The target is the head-to-tail stopper protein from Caudoviricetes.

Target sequence: METKSGETTEQVAKQYTYKPLPVTAIQLTEENLWLVAAWTNSRIVRLGTKQDPIDVYEGLDLKTAAGMKRVNFGDYIMYDTQQEKFYRISKEVFESTFDEVA

Starting minibinder sequence: SKIVLIFRLAAATIKQARKKGIDLSKSEKFHKFILKVGMLMPESLLERKLRDPDKAGKRFLKLWEESKGEGAEEVARLFAQ

All structures and binding effects described here were computed, not measured.

The first design combined Phe7Val, Glu28Met and His31Ile. In the starting binder, Phe7 of helix 1 lay against the target's Ile26, Asn32, Leu35, Val36 and Trp39. On helix 2, Glu28 grazed target Trp34, and His31 rested on target Trp34 and Leu35. The predicted effect on binding was severely detrimental, and the variant could not be placed reliably. Valine was probably too small to replace the phenyl ring, although the other swaps may have contributed.

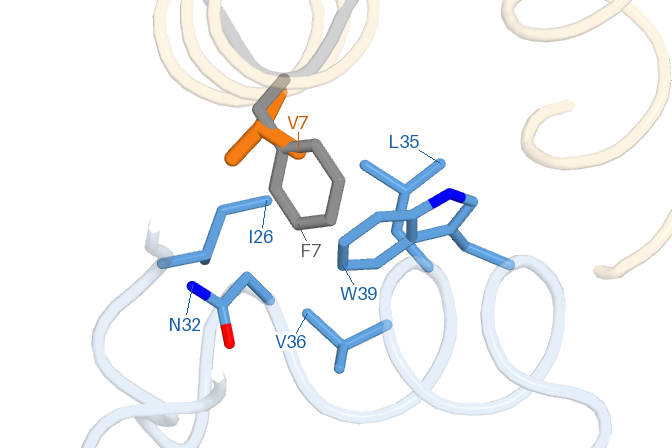
Phe7Val, with the old side chain in gray, the new one in orange, and target Ile26, Asn32, Leu35, Val36 and Trp39 in blue. In every panel, a dashed line is a polar contact in that particular model; some don't hold up in repeat predictions, and the text doesn't count them.

Ile3Leu and Arg18Leu altered helix 1, where Ile3 touched target Trp39 and Arg18 formed a salt bridge with target Glu31. According to the prediction, this variant bound worse than the starting binder, which remained the current lead. Leu3 still met Trp39, but Leu18 made no lasting contact, so the missing charge pair was the likelier cause.

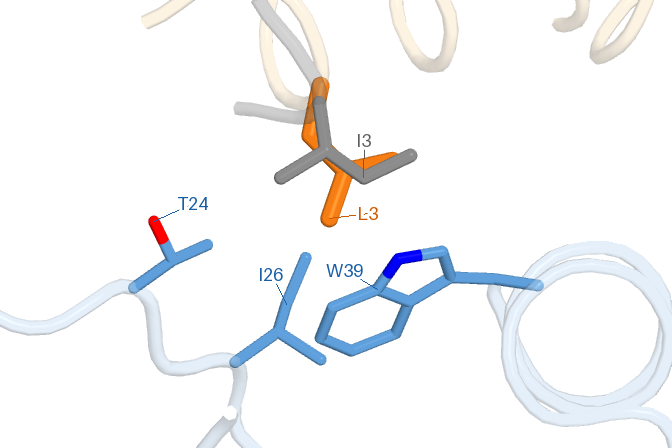
Ile3Leu beside target Thr24, Ile26 and Trp39.

Ser1Arg and Lys26Gln changed two loop residues. Ser1 had hydrogen-bonded to target Thr24, while Lys26 lay along target Trp34 and Tyr57 and paired with Asp55. Were the binder to take on these swaps, the expected result would be a loss of binding. Arg1 kept a hydrogen bond to Thr24 through the backbone, but Gln26 retained only Trp34, suggesting that the neutral amide was a poor substitute for lysine.

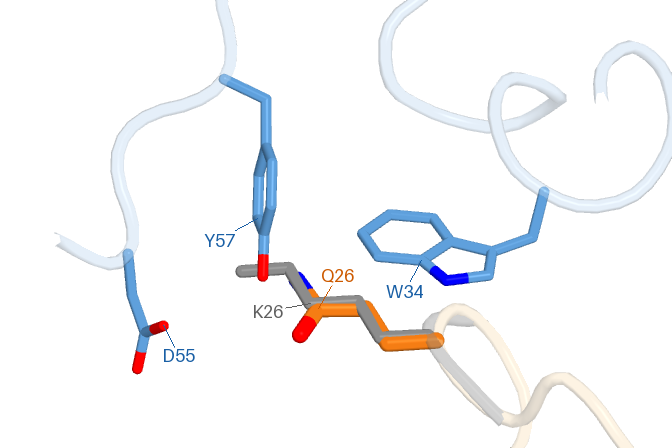
Lys26Gln beside target Trp34, Asp55 and Tyr57.

Ala10Ile in helix 1 and Lys32Phe in helix 2 replaced residues that only brushed target Leu35 and Ala38, respectively. The variant's engagement with the target likely faded sharply, and no dependable complex was predicted. Bulky hydrophobic groups may have crowded these margins of the interface.

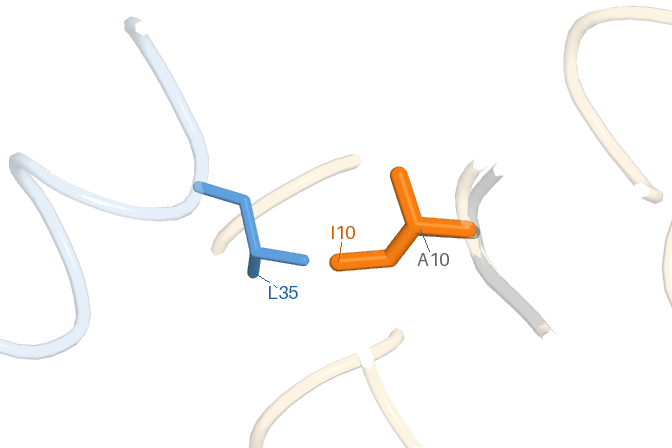
Ala10Ile near target Leu35, with the variant overlaid on the earlier design's pose.

Ile3Trp, Phe7Tyr and Leu35Tyr enlarged three binder residues that all touched target Trp39; binder Leu35, on helix 2, also met target Ala38. Predicted binding with these swaps worsened greatly. The binder's position became uncertain, perhaps because three larger aromatic groups could not fit around one tryptophan.

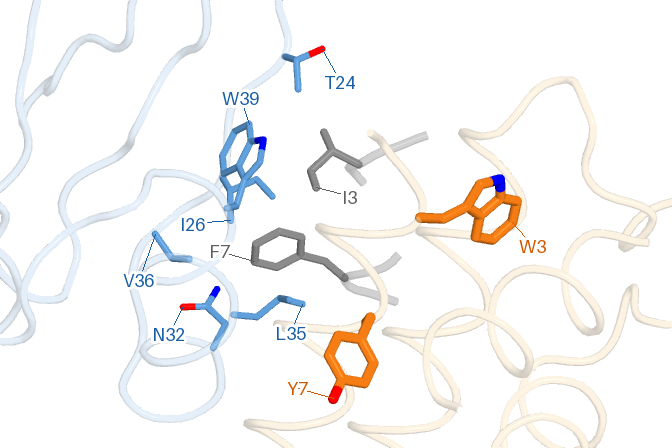
Phe7Tyr and Ile3Trp, overlaid on the earlier pose, near target Ile26, Asn32, Leu35 and Trp39.

Ile3Arg was next paired with Ser25Ile. Ile3 had rested on target Trp39, and the loop residue Ser25 had skimmed target Glu31 and Trp34. The computed effect on binding was strongly detrimental. No credible arrangement emerged, leaving the cause open, though a charge at the hydrophobic position 3 was a plausible liability.

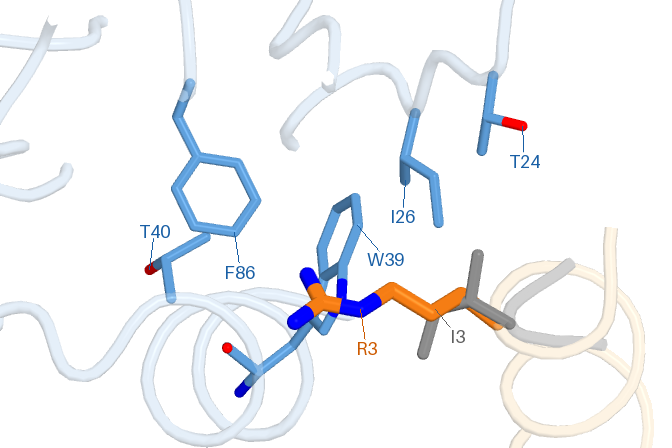
Ile3Arg, overlaid on the earlier pose, near target Thr24, Ile26, Trp39, Thr40 and Phe86.

Another design joined Ile14Tyr to Lys26Arg. Ile14, on helix 1, had no stable partner, whereas Lys26 engaged target Trp34, Tyr57 and Asp55. According to the prediction, the variant bound better than the current lead, and both swaps were carried forward. Tyr14 lay against target Glu31, Arg26 kept Trp34 and the Asp55 salt bridge, and binder Ser1 settled against target Thr24. The gain may have come from adding a contact while preserving the loop's positive charge.

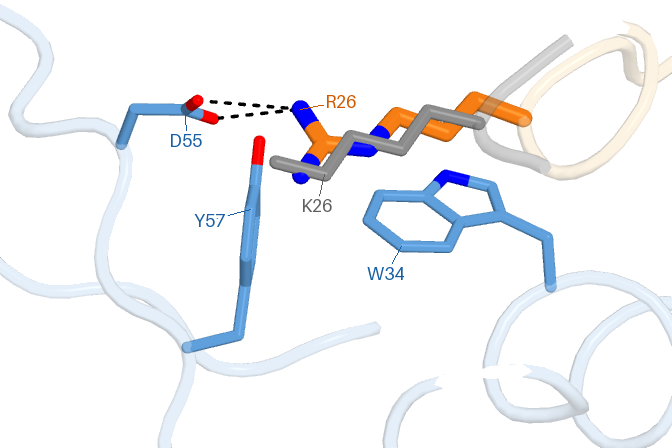
Lys26Arg beside target Trp34, Asp55 and Tyr57.

Val4Ala, Tyr14Lys and Gln16Glu were then made in helix 1. Val4 had grazed target Thr24 and Ile26, Tyr14 had met target Glu31, and Gln16 had no regular contact. Were the binder to adopt them, the predicted result would be weaker binding. Ala4 and Glu16 stayed clear of the target, and Lys14 scarcely reached Glu31. Binder Ser1 lost its hold on Thr24 and Arg18 its salt bridge, so the cost was probably partly indirect.

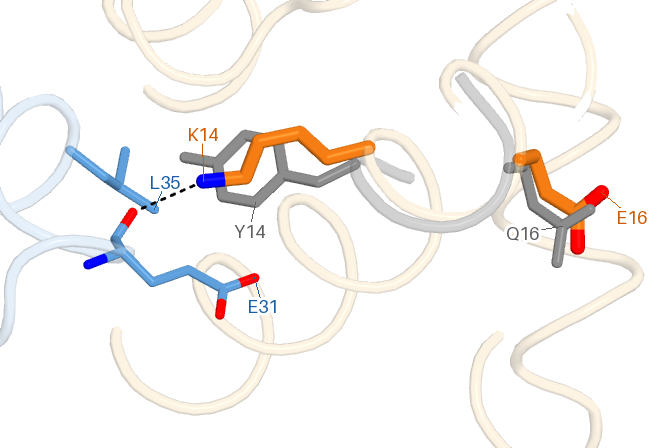
Tyr14Lys and Gln16Glu with target Glu31 and Leu35.

Arg26Gln and His31Tyr changed two binder residues bordering target Trp34, the first also paired with target Asp55 and the second touching target Leu35. Modelled engagement with the target fell steeply, and the complex was poorly defined. Loss of the charge, a larger ring at position 31, or both could have been responsible.

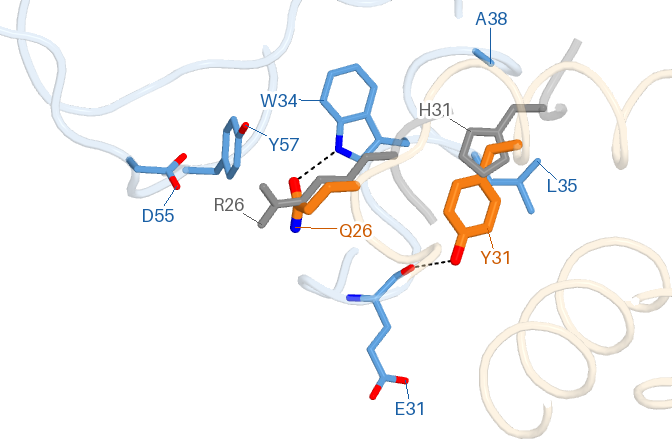
His31Tyr and Arg26Gln with target Trp34, Leu35, Asp55 and Tyr57.

Tyr14His and His31Met replaced the ring lying on target Glu31 and the one lying on target Trp34 and Leu35. Computed binding with this pair worsened markedly. There was no trustworthy structure to explain why, though a long methionine may have fitted poorly against the target helix.

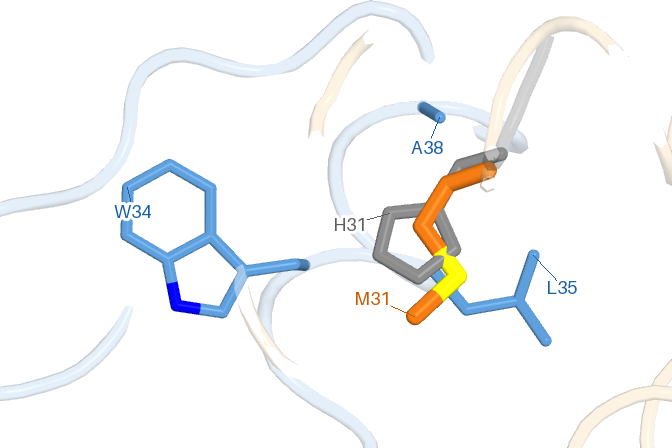
His31Met beside target Trp34, Leu35 and Ala38.

Ala10Gln, Tyr14Asn and His31Ser replaced the same two rings, together with the alanine that brushed target Leu35. The predicted effect on binding was strongly favorable, and this design became the current lead. Gln10 touched target Leu35 and hydrogen-bonded to the backbone of target Glu31, a residue that also gained a hydrogen bond from binder Asn14 and a contact with Ser25. Ser31 kept both of histidine's partners, while binder Ser1 and Leu35 gave up some packing. The small serine may have let the helices sit more comfortably, and the asparagine amide suited an acidic neighbor.

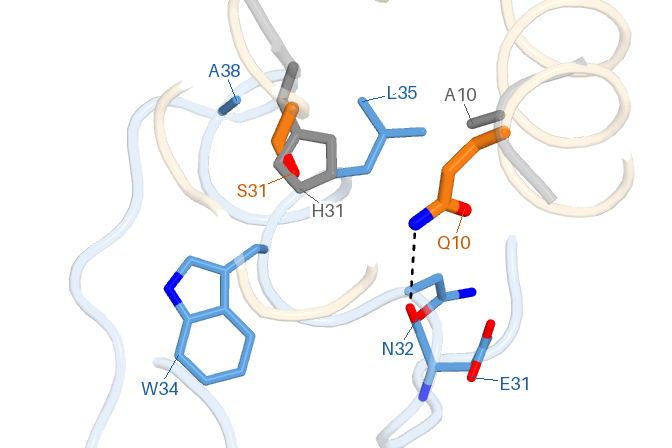
His31Ser and Ala10Gln with target Glu31, Asn32, Trp34, Leu35 and Ala38.

Gln10Ser shortened the side chain that now reached target Glu31 and Leu35, and Arg59Lys changed a helix 4 residue with no steady partner. According to the prediction, the variant bound about as well as the current lead, which was retained. Ser10 lost the hydrogen bond and only grazed target Leu35, while binder Ser1 and Leu35 regained packing. The glutamine's contacts thus appeared dispensable or easily offset.

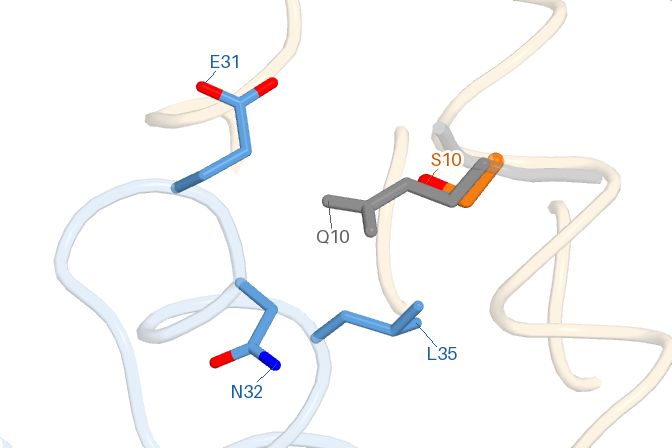
Gln10Ser beside target Glu31, Asn32 and Leu35.

Arg18Lys, Arg26Glu and Leu35Tyr followed. In the current lead, Arg18 paired with target Glu31, Arg26 lay on target Trp34 and Tyr57, and binder Leu35 met target Ala38. Were the binder to take on all three, a large loss of binding would be expected. Lys18 made no salt bridge, Glu26 hardly reached Trp34, and Tyr35 shifted onto target Leu35 and Trp39. Binder Asn14 also lost its hydrogen bond. The looser grip on Glu31 and the reversed charge near target Asp55 were both plausible causes.

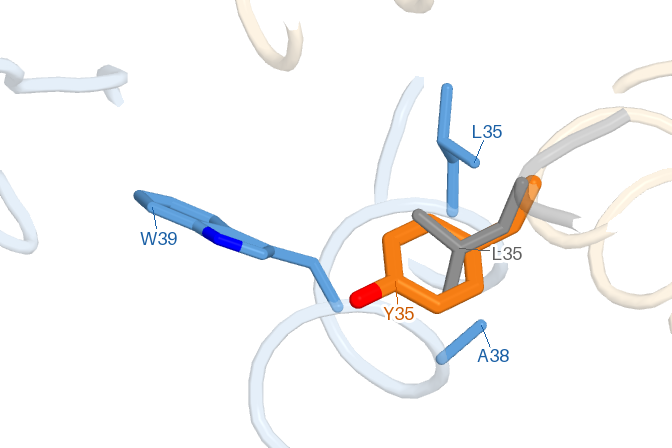
Binder Leu35Tyr beside target Leu35, Ala38 and Trp39.

Ile3Phe and Val4Asp altered the start of helix 1, where Ile3 met target Trp39 and Val4 skimmed target Thr24 and Ile26. The variant's engagement was predicted to fade substantially. Phe3 still touched Trp39 and Asp4 had no lasting contact, modest changes that did not explain so large a drop.

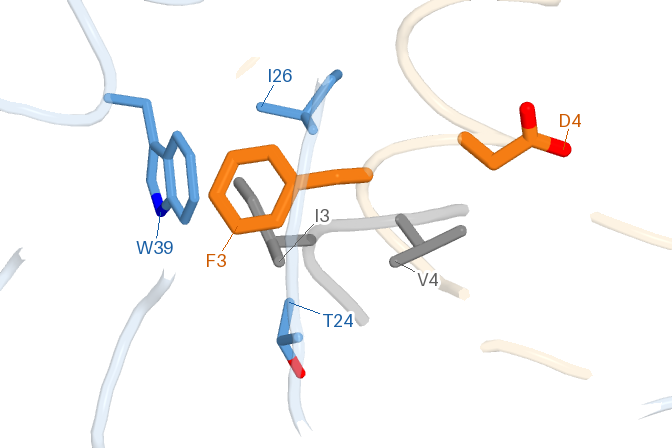
Ile3Phe and Val4Asp with target Thr24, Ile26 and Trp39.

Gln10Ala trimmed the side chain contacting target Glu31 and Leu35, alongside Asp54Glu and Lys58Ala at noncontacting positions on helix 4. Predicted binding with these swaps held about level, and the current lead stayed. Like serine, Ala10 only brushed target Leu35, and binder Ser1 and Leu35 recovered packing. The earlier large gain therefore probably owed more to Asn14, Ser31 or both than to Gln10.

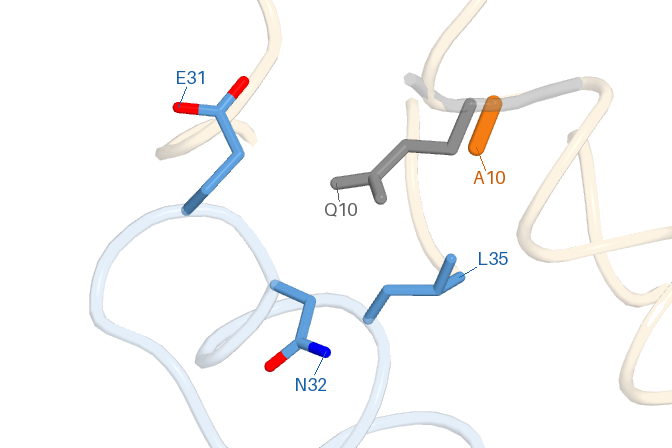
Gln10Ala beside target Glu31, Asn32 and Leu35.

Ile6Leu on helix 1 was combined with Ile34Tyr and Leu35Ile on helix 2. Both original isoleucines had grazed target Leu35, and binder Leu35 had rested on target Ala38. The modelled effect on binding was highly detrimental. Leu6 and Tyr34 remained marginal, while Ile35 spread across target Trp34, Leu35 and Ala38. Binder Arg26 left its aromatic partners for a salt bridge with target Glu30, and Ser31 lost target Leu35. The new contacts may have reflected a shifted, poorer fit.

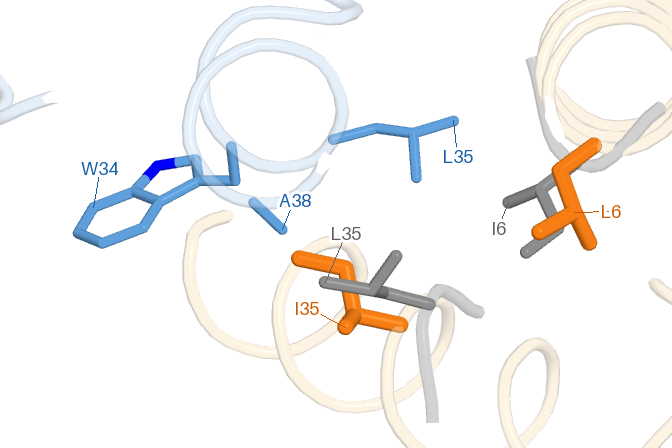
Binder Leu35Ile and Ile6Leu near target Trp34, Leu35 and Ala38, with the old binder overlaid on the new pose.

Phe7Gln and Arg26Ile replaced the ring seated among target Ile26, Asn32, Leu35, Val36 and Trp39 and the arginine lying on target Trp34 and Tyr57. According to the prediction, the variant bound far worse than the current lead. Gln7 kept Ile26 and hydrogen-bonded to Asn32 but lost the rest, and binder Ile26 only skimmed Trp34. A hydrogen bond apparently could not repay the lost packing.

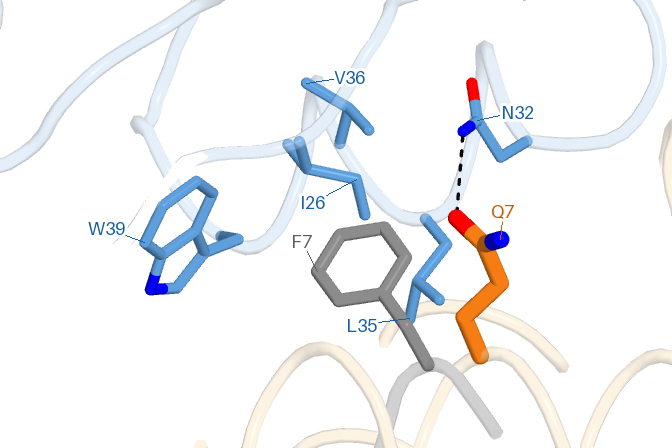
Phe7Gln among target Ile26, Asn32, Leu35, Val36 and Trp39.

Phe7Tyr added a hydroxyl to that same ring, and Ser31Val enlarged the residue facing target Trp34 and Leu35. Were the binder to accept both, the computed result would be a severe loss of binding. Val31 kept serine's partners, but Tyr7 left target Ile26, Val36 and Trp39 and hydrogen-bonded to target Glu31, which lost its bonds to binder Gln10 and Asn14. The hydroxyl's need for a polar partner may have drawn the ring from its hydrophobic seat.

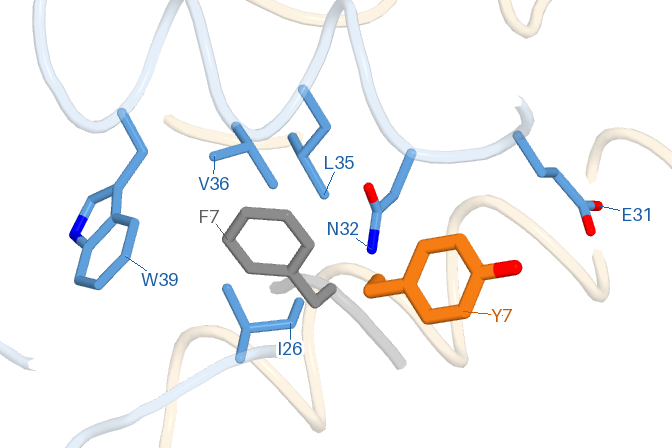
Phe7Tyr among target Ile26, Glu31, Asn32, Leu35, Val36 and Trp39.

Ile3Tyr, Ile6His and Arg26Leu changed residues that had, in turn, touched target Trp39, grazed target Leu35, and lain along target Trp34 and Tyr57. Predicted engagement faded greatly, with no reliable placement of the binder. Added bulk on helix 1 or loss of the loop's charge may have been to blame.

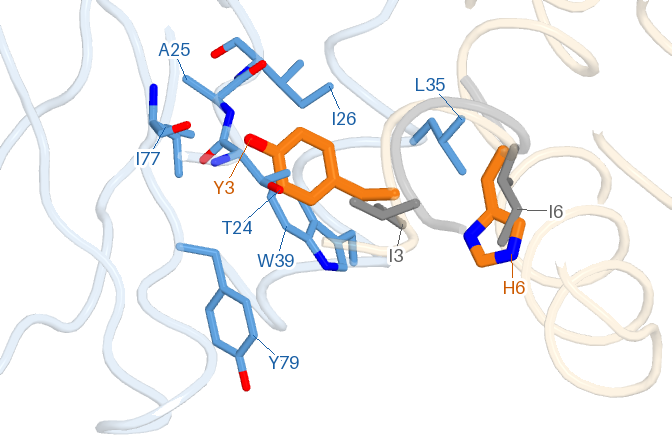
Ile3Tyr and Ile6His, overlaid on the earlier pose, near target Thr24, Ile26, Leu35 and Trp39.

The best design overall carried Ala10Gln, Ile14Asn, Lys26Arg and His31Ser. It was predicted to bind far better than the starting binder, through a confidently modelled interface.

Final sequence: SKIVLIFRLQAATNKQARKKGIDLSRSEKFSKFILKVGMLMPESLLERKLRDPDKAGKRFLKLWEESKGEGAEEVARLFAQ

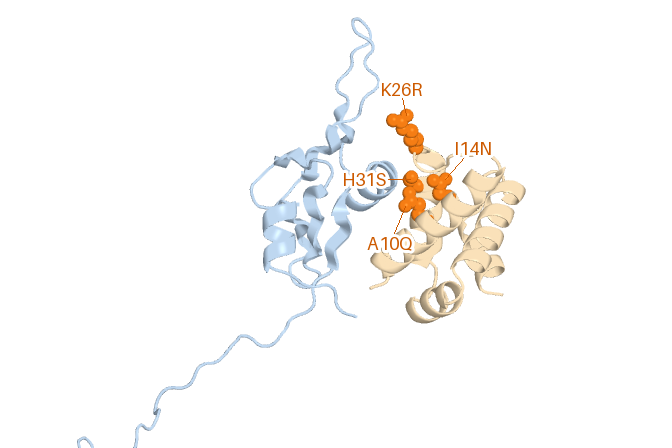
The final complex, with the target in pale blue, the binder in pale orange and the side chains that differ from the start as orange spheres.

The predictions favored a binder that covered the target's hydrophobic patch, with Phe7 among target Ile26, Leu35, Val36 and Trp39, Ile3 on target Trp39, and binder Leu35 on target Ala38. Beside this patch they favored polar partners for target Glu31, namely a hydrogen-bonding Asn14 and a positively charged Arg18, while Ser1 hydrogen-bonded to target Thr24. Around target Trp34, they preferred a long, positive side chain at binder position 26 and a small, polar serine at position 31. Position 10 accepted glutamine, serine or alanine.

The changes to avoid, by the same predictions, were a smaller or more polar residue at binder position 7, an aromatic or charged one at 3, tyrosine or isoleucine at 35, a hydrophobic replacement at 31, and loss of Arg18 or of the positive charge at 26. Because every design combined several swaps, each of these preferences remained an inference about a residue tested in company.